# Mutating a minibinder against a Phenylobacterium ACT domain-containing protein

Target, an ACT domain-containing protein from unclassified Phenylobacterium (possibly one domain of it): MADGVLPPAGPARRTFLIEAHPRGDAVLRVLGPFAVQGADIVTIESEQTPARTSIRIEAAGLDAGVAQQLARRLRALPVVIGVGLGWRALA

Starting design, a 74-residue minibinder: SALEEGLRSAREIAEFLVRRLARLTGRAWEAKARVEKVGDRVRIRIEVSPADPDEPASIEVRGNTITVKVRGPA

Folding the sequences together gives this model.
């Protein structure tokens, strides 16, 4: 399935879908690894509920290997429950 | 209220983000944050972009929108 489909064309943007424990500082805690990596953050969206904080971060200029490494670092944070990683094609 | 707490949170996140980005990159940064409450959920959306280096640093609050601008280090 994946072998028969070309990846979307366009600028390398990566979307990080992060689920975190419901702490008031969850977004600030997950920003650390992005800042250390020097990632070009484009947008941050968060939705806080009593049960969890959902965070979506879109960053530009990350190749696939760097993005995977960044996702692994995020998963290691105690506040983080899980991380999904994707990309977005322009058009 | 939850909305007022959301606005305080969004300002803190935006200030932290642009100050850290400015420190790491040596450039001016701007963050625009928007906050809304939908039921018992609070949503914060922050868009980040390079800022005009000639503009002064500022924080502007208009309704549920906060714009934070910082200068790069000298």
């Amino acid at each position: 399935m994946a072998d028969g489909v070309l990846p979307p064309a366009g600028p390398a943007r990566r979307t990080f879908l992060i689920e975190a424990h419901p702490r008031g500082d969850a977004v600030l805690r997950v920003l650390g690894p992005f800042a250390v990596q020097g990632a070009d953050i484009v947008t941050i969206e968060s939705e806080q509920t009593p049960a969890r904080t959902s965070i979506r971060i879109e960053a530009a200029g990350l190749d696939a290997g760097v993005a995977q490494q960044l996702a692994r670092r995020l998963r290691a944070l105690p506040v983080v429950i899980g991380v999904g990683l994707g990309w977005r094609a322009l058009a | 209220s939850a909305l007022e707490e959301g606005l305080r949170s969004a300002r803190e996140i935006a200030e932290f983000l642009v100050r850290r980005l400015a420190r790491l990159t040596g450039r001016a940064w701007e963050a625009k944050a928007r906050v809304e409450k939908v039921g018992d959920r609070v949503r914060i959306r922050i868009e980040v972009s390079p800022a005009d280096p000639d503009e002064p640093a500022s924080i502007e609050v208009r309704g549920n929108t906060i714009t934070v601008k910082v200068r790069g280090p000298a």

The site combines an exposed β-strand, running from target D40 to T49, with a helical surface bearing target V27, L28, L31 and A35. The binder's second strand pairs with the target strand through backbone hydrogen bonds, from binder V42, I44, I46 and V48 to target Q48, S46, I44 and V42, respectively. Between these positions, binder R41 and R43 form salt bridges with target E47, and binder R45 forms one with target E45. The binder's first helix lays I13, F16, L17, R20 and L24 against the helical surface.

All structures here are computed models, so every effect on binding is a prediction and not a measurement. Each variant carries one binder mutation and is compared with the incumbent, the best design up to that point, beginning with the starting design.

## E12G

E12G is predicted to be harmless. Binder E12, in the first helix, only grazes target L28, and glycine makes no lasting contact. Glycine usually destabilizes a helix, but neither that nor the loss of this marginal contact shows in the outcome. The starting design remains the incumbent.

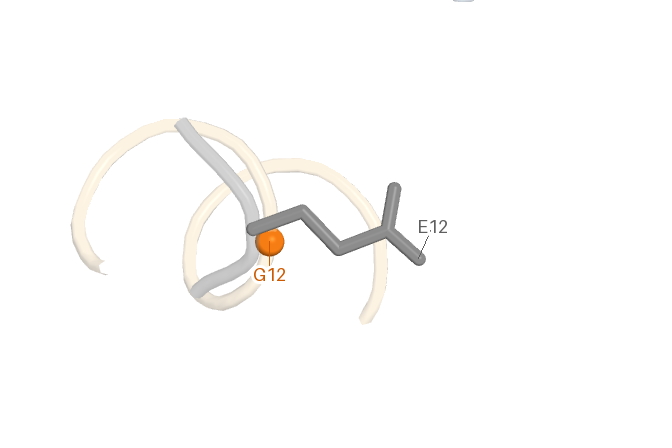
Binder E12G, with no target residue near enough to draw; close-ups show the old side chain in gray, the new one in orange and target residues in blue. Only one of the repeated predictions is pictured each time, with dashes for its possible hydrogen bonds; the discussion ignores those that don't recur across predictions.

## R20E

Reversing a charge on the first helix with R20E gives no predicted gain or loss. Binder R20 rests against target A35, whereas the glutamate has no stable partner on the target. Meanwhile, binder L17 picks up packing against target I44, which may offset the lost contact. The mutation is not kept.

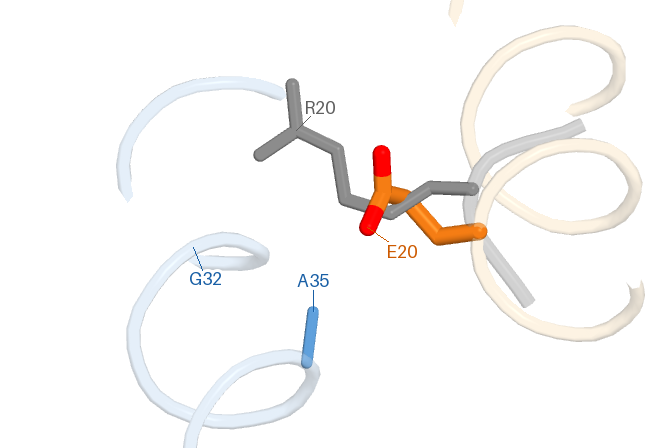
Binder R20E with target G32 and A35.

## K32I

K32I is predicted to be neutral. This position in the binder's first strand makes no sustained target contact as lysine or isoleucine, so the added hydrophobic surface has no target partner. Binder V48 loses its packing on target I41 without an evident cost. K32 stays.

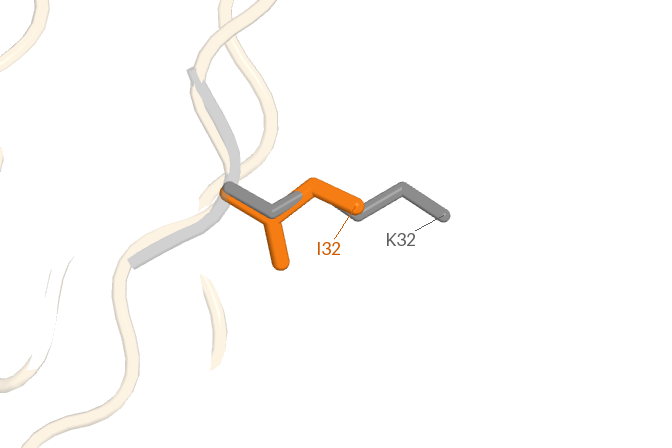
Binder K32I, with no target residue near enough to draw.

## I46L

The conservative mutation I46L leaves predicted binding about the same. Binder residue 46, in the pairing strand, keeps its backbone hydrogen bonding with target I44, and leucine adds side-chain packing on that residue. Elsewhere, binder L24 comes away from target A35, and binder V48 from target I41. The contacts gained and lost may roughly balance, and the incumbent keeps I46.

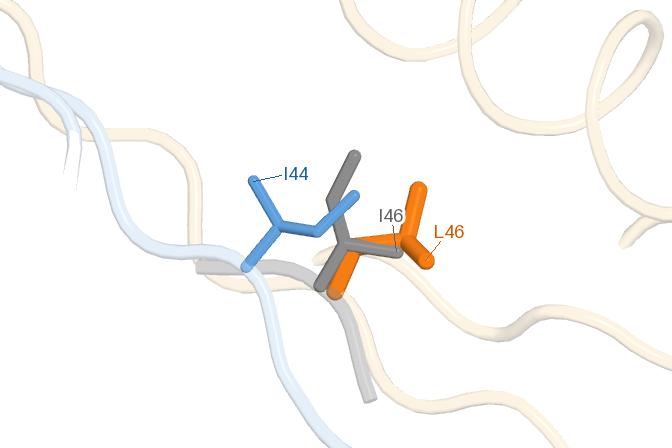
Binder I46L with target I44.

## L24R

L24R brings a large predicted gain. Binder L24, toward the end of the first helix, packs on target A35. Arginine instead lies against target G38, in the loop leading into the strand, and forms a salt bridge with target D40. Its long aliphatic stem can still pack, while its charged tip reaches a carboxylate that leucine cannot complement.

Other contacts shift too. Binder E12 now packs on target L28, binder F16 trades target L28 for A35, and binder L17 meets target I41 as binder V48 leaves it. The salt bridge is the likeliest source of the gain, although the altered seating of the helix may contribute. This variant becomes the incumbent.

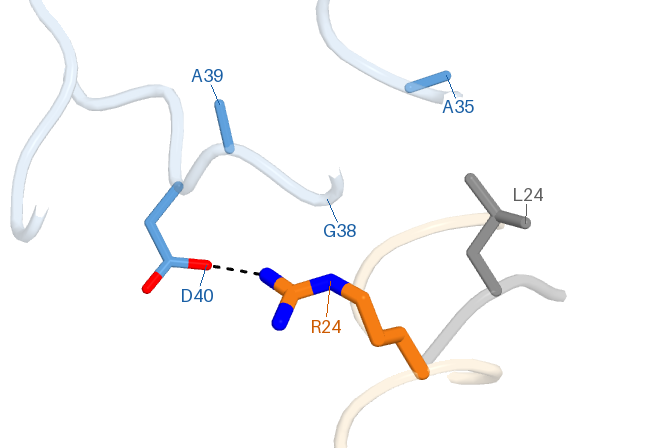
Binder L24R with target A35, G38, A39 and D40.

## F16Y

F16Y is predicted to make little difference. Binder F16 covers target L31 and A35 from the first helix, while tyrosine keeps only the L31 contact. An aromatic ring against that leucine appears sufficient, and the added hydroxyl finds no hydrogen-bond partner on the target. F16 is retained.

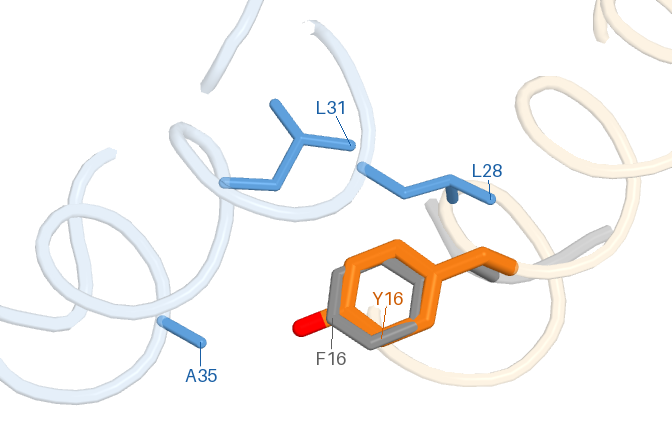
Binder F16Y with target L28, L31 and A35.

## E47D

Shortening a strand side chain with E47D produces no predicted change. In the incumbent, binder E47 only brushes target V42 and T43, and aspartate does the same. The charge is preserved and neither side chain engages closely, which probably explains the tolerance. The incumbent is unchanged.

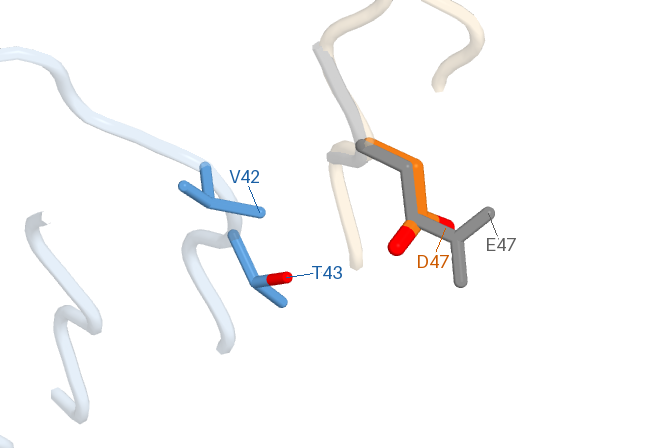
Binder E47D with target V42 and T43.

## R20D

R20D is predicted to be helpful. Binder R20 packs on target A35, and the much shorter aspartate hardly reaches it. The new contact appears one helical turn away, where binder R24 gains a hydrogen bond to the backbone of target A39.

One interpretation is that replacing a long, positive neighbor with a short, negative one lets R24 settle against the target loop. The neutral R20E variant also placed an acid here, but it had leucine at binder position 24, which fits this reading. Because both side chain and background differ, the two variants cannot establish that aspartate is preferable to glutamate. The incumbent is now L24R+R20D.

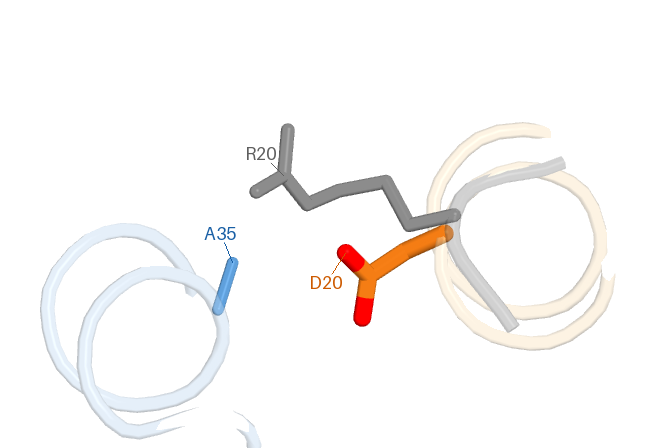
Binder R20D with target A35.

## G6A

G6A yields neither a predicted gain nor a loss. Binder position 6 lies early in the first helix and has no persistent target contact before or after the mutation. Alanine generally suits a helix better than glycine, but any such benefit is not apparent in the modeled binding. The mutation is set aside.

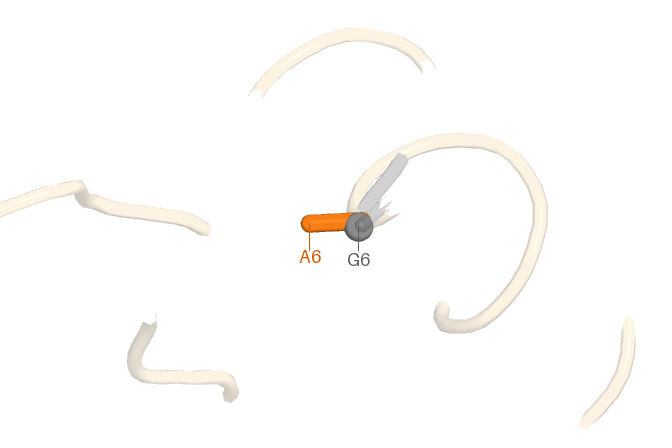
Binder G6A, with no target residue near enough to draw.

## S9N

S9N is predicted to be neutral. Binder S9, in the first helix, makes glancing contact with target G24, and the longer asparagine hydrogen-bonds to the backbone of that loop residue. A hydrogen bond at the rim of an interface competes with water, which may be why this one brings no net benefit. S9 stays.

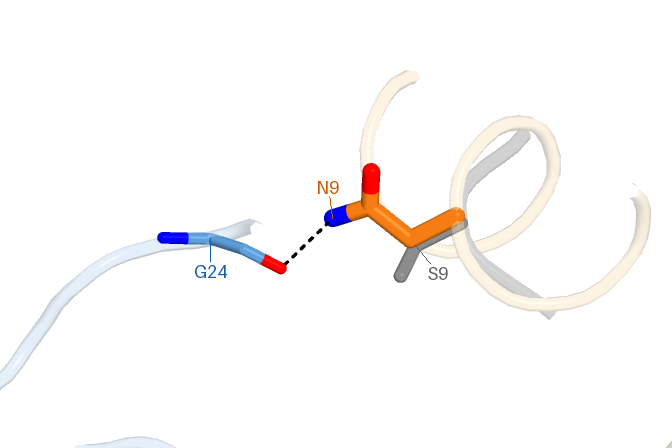
Binder S9N with target G24.

## E47D in the L24R+R20D background

With D20 now present, E47D is again predicted to be harmless. Both acidic side chains at binder position 47 sit at the very limit of contact with target V42 and T43. The agreement between backgrounds suggests that side-chain length matters little here, and E47 is kept.

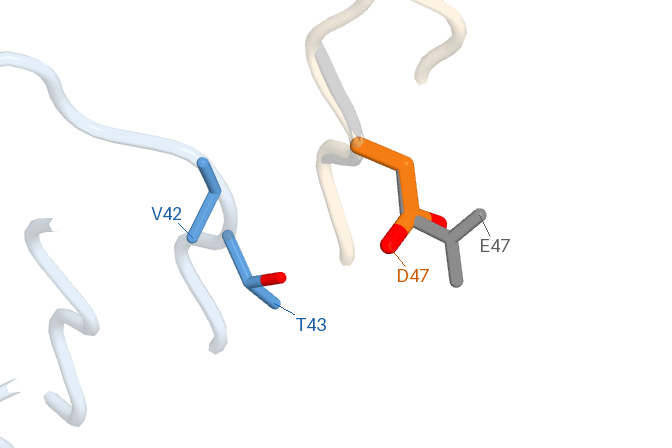
Binder E47D in the L24R+R20D background, with target V42 and T43.

## E36S

Removing a negative charge with E36S has no appreciable predicted effect. Binder residue 36 belongs to the first strand, and neither glutamate nor serine holds a contact with the target. No direct interaction is at stake, and the mutation is not carried forward.

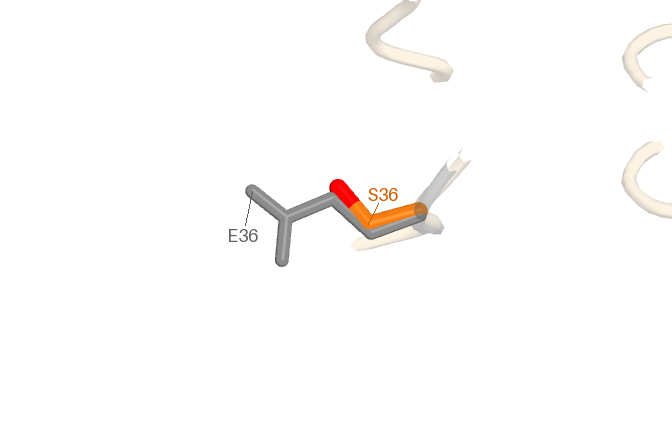
Binder E36S, with no target residue near enough to draw.

## V38T

V38T is predicted to be harmless. Threonine keeps the β-branched shape of valine, which suits the binder's first strand, while replacing a methyl group with a hydroxyl. Neither residue engages the target consistently, so the change in polarity probably goes unfelt at the interface. V38 remains.

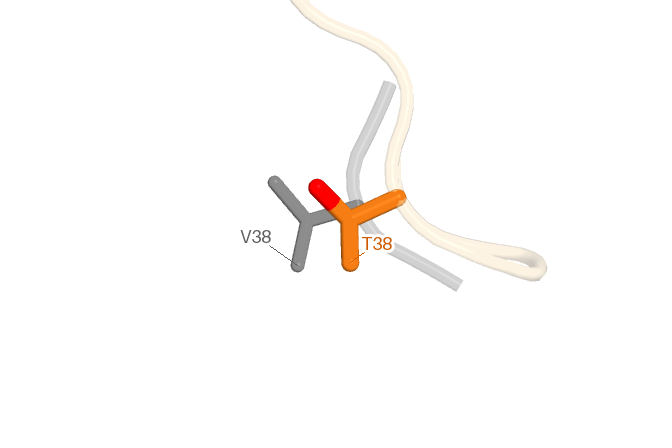
Binder V38T, with no target residue near enough to draw.

## I46F

I46F causes a large predicted loss. Locally, binder residue 46 keeps its backbone hydrogen bonding with target I44, and the ring adds packing on it. The losses fall on the first helix: binder L17 leaves target I41, binder L21 leaves target D40, and binder R24 no longer forms its salt bridge with target D40. Binder F16 regains target L28.

Leucine at this position also packed on target I44 and was tolerated, though in the starting background, before the R24 salt bridge existed. The bulkier, rigid ring plausibly displaces the helix from the seating that this bridge needs. The incumbent keeps I46.

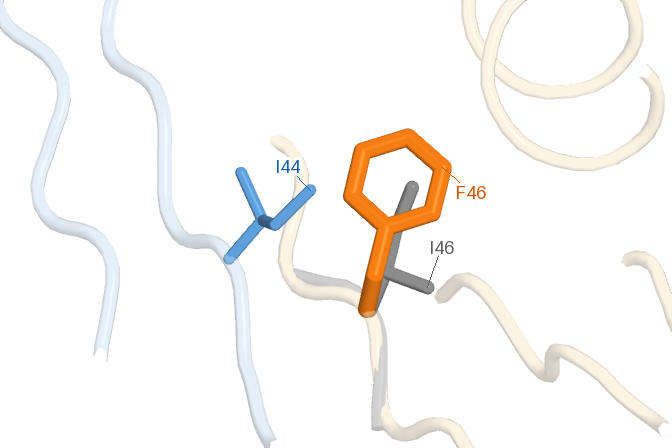
Binder I46F with target I44.

## R41S

Predicted binding holds steady with R41S. Binder R41, near the start of the pairing strand, packs on target E47 and T49 and forms a salt bridge with the former. Serine gives up the bridge and the T49 contact, but still touches target E47 and hydrogen-bonds to it. Binder R43 also pairs with that glutamate, which may make R41 dispensable. With no gain, the mutation is not adopted.

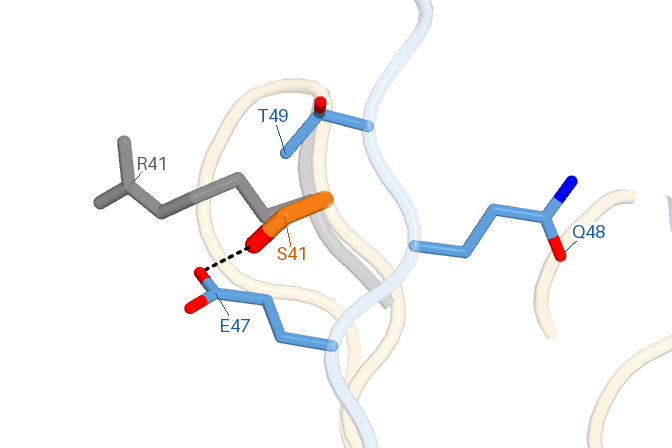
Binder R41S with target E47, Q48 and T49.

## V48T

V48T comes out even with the incumbent in predicted binding. Binder V48, at the other end of the pairing strand, packs on target V42 and shares backbone hydrogen bonding with it. Threonine preserves the backbone pairing and exchanges the packing for a hydrogen bond to the backbone of target I41. The polar contact seems to compensate for the nonpolar one, and V48 stays.

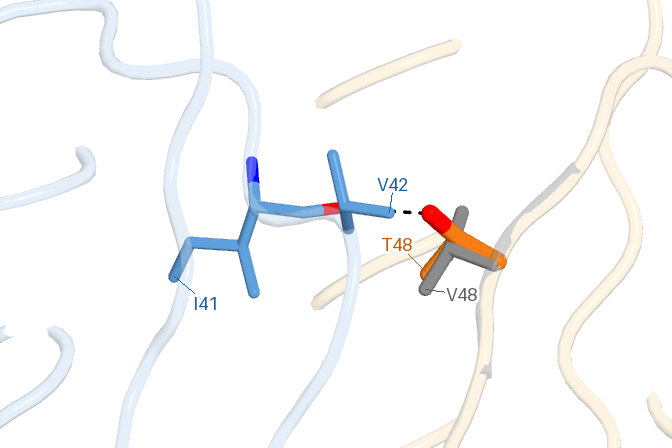
Binder V48T with target I41 and V42.

## I13Y

I13Y is predicted to be harmful. Binder I13, in the first helix, packs on target V27 and L28, and tyrosine touches the same residues, so the contacts alone do not explain the loss. A large ring with a polar tip may fit this aliphatic patch less well than isoleucine does. The mutation is dropped.

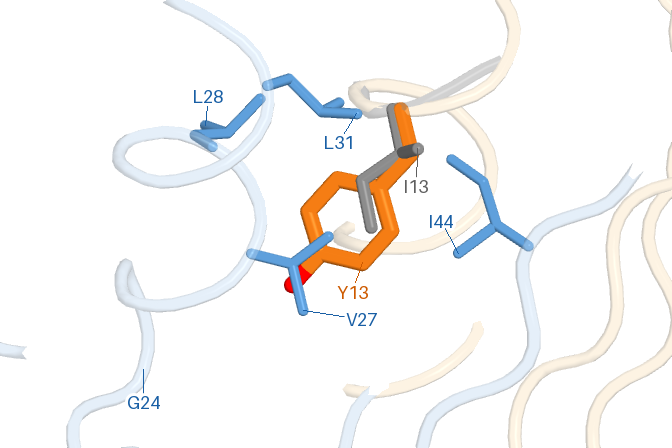
Binder I13Y with target G24, V27, L28, L31 and I44.

## The resulting design

The best design overall is L24R+R20D, which shows a large predicted gain over the starting design and has a confidently modeled interface.

Final sequence: SALEEGLRSAREIAEFLVRDLARRTGRAWEAKARVEKVGDRVRIRIEVSPADPDEPASIEVRGNTITVKVRGPA

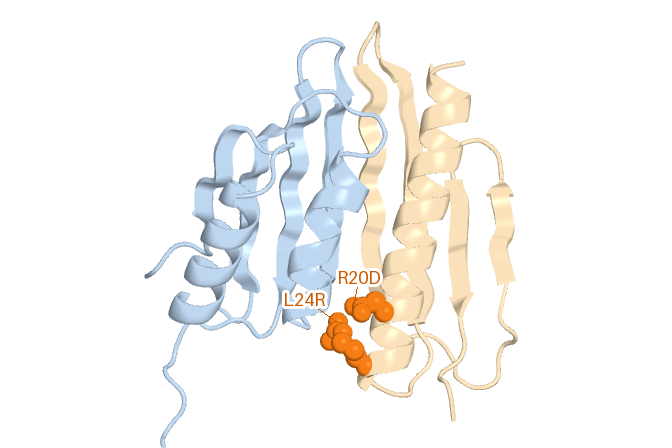
The whole final complex, with the target in pale blue, the binder in pale orange and the side chains that differ from the start as orange spheres.

## What this target wants from a binder

The predictions favor a binder that pairs a strand with target V42 through Q48 and lays a helix over the neighboring hydrophobic surface. Binder positions 42, 44, 46 and 48 supply the backbone pairing. Binder R43 and R45 complement target E47 and E45, although neither is tested by mutation. Binder position 41 tolerates serine, position 47 either acid, and position 48 valine or threonine.

On the binder helix, the models favor aliphatic I13 against target V27 and L28, and accept phenylalanine or tyrosine at position 16 against target L31. Binder L17, also untested, covers target L31, I41 and I44. The largest predicted benefit comes from arginine at binder position 24, which in the final model pairs with target D40 and hydrogen-bonds to the backbone of target G38 and A39. With that arginine in place, aspartate is favored over arginine at binder position 20.

The predictions argue against phenylalanine at binder position 46 and tyrosine at position 13, where compact aliphatic side chains fare better. They show no reward for the mutations tried away from the interface or for an added hydrogen bond at its rim, and they disfavor extra local packing that comes at the expense of the salt bridge to target D40.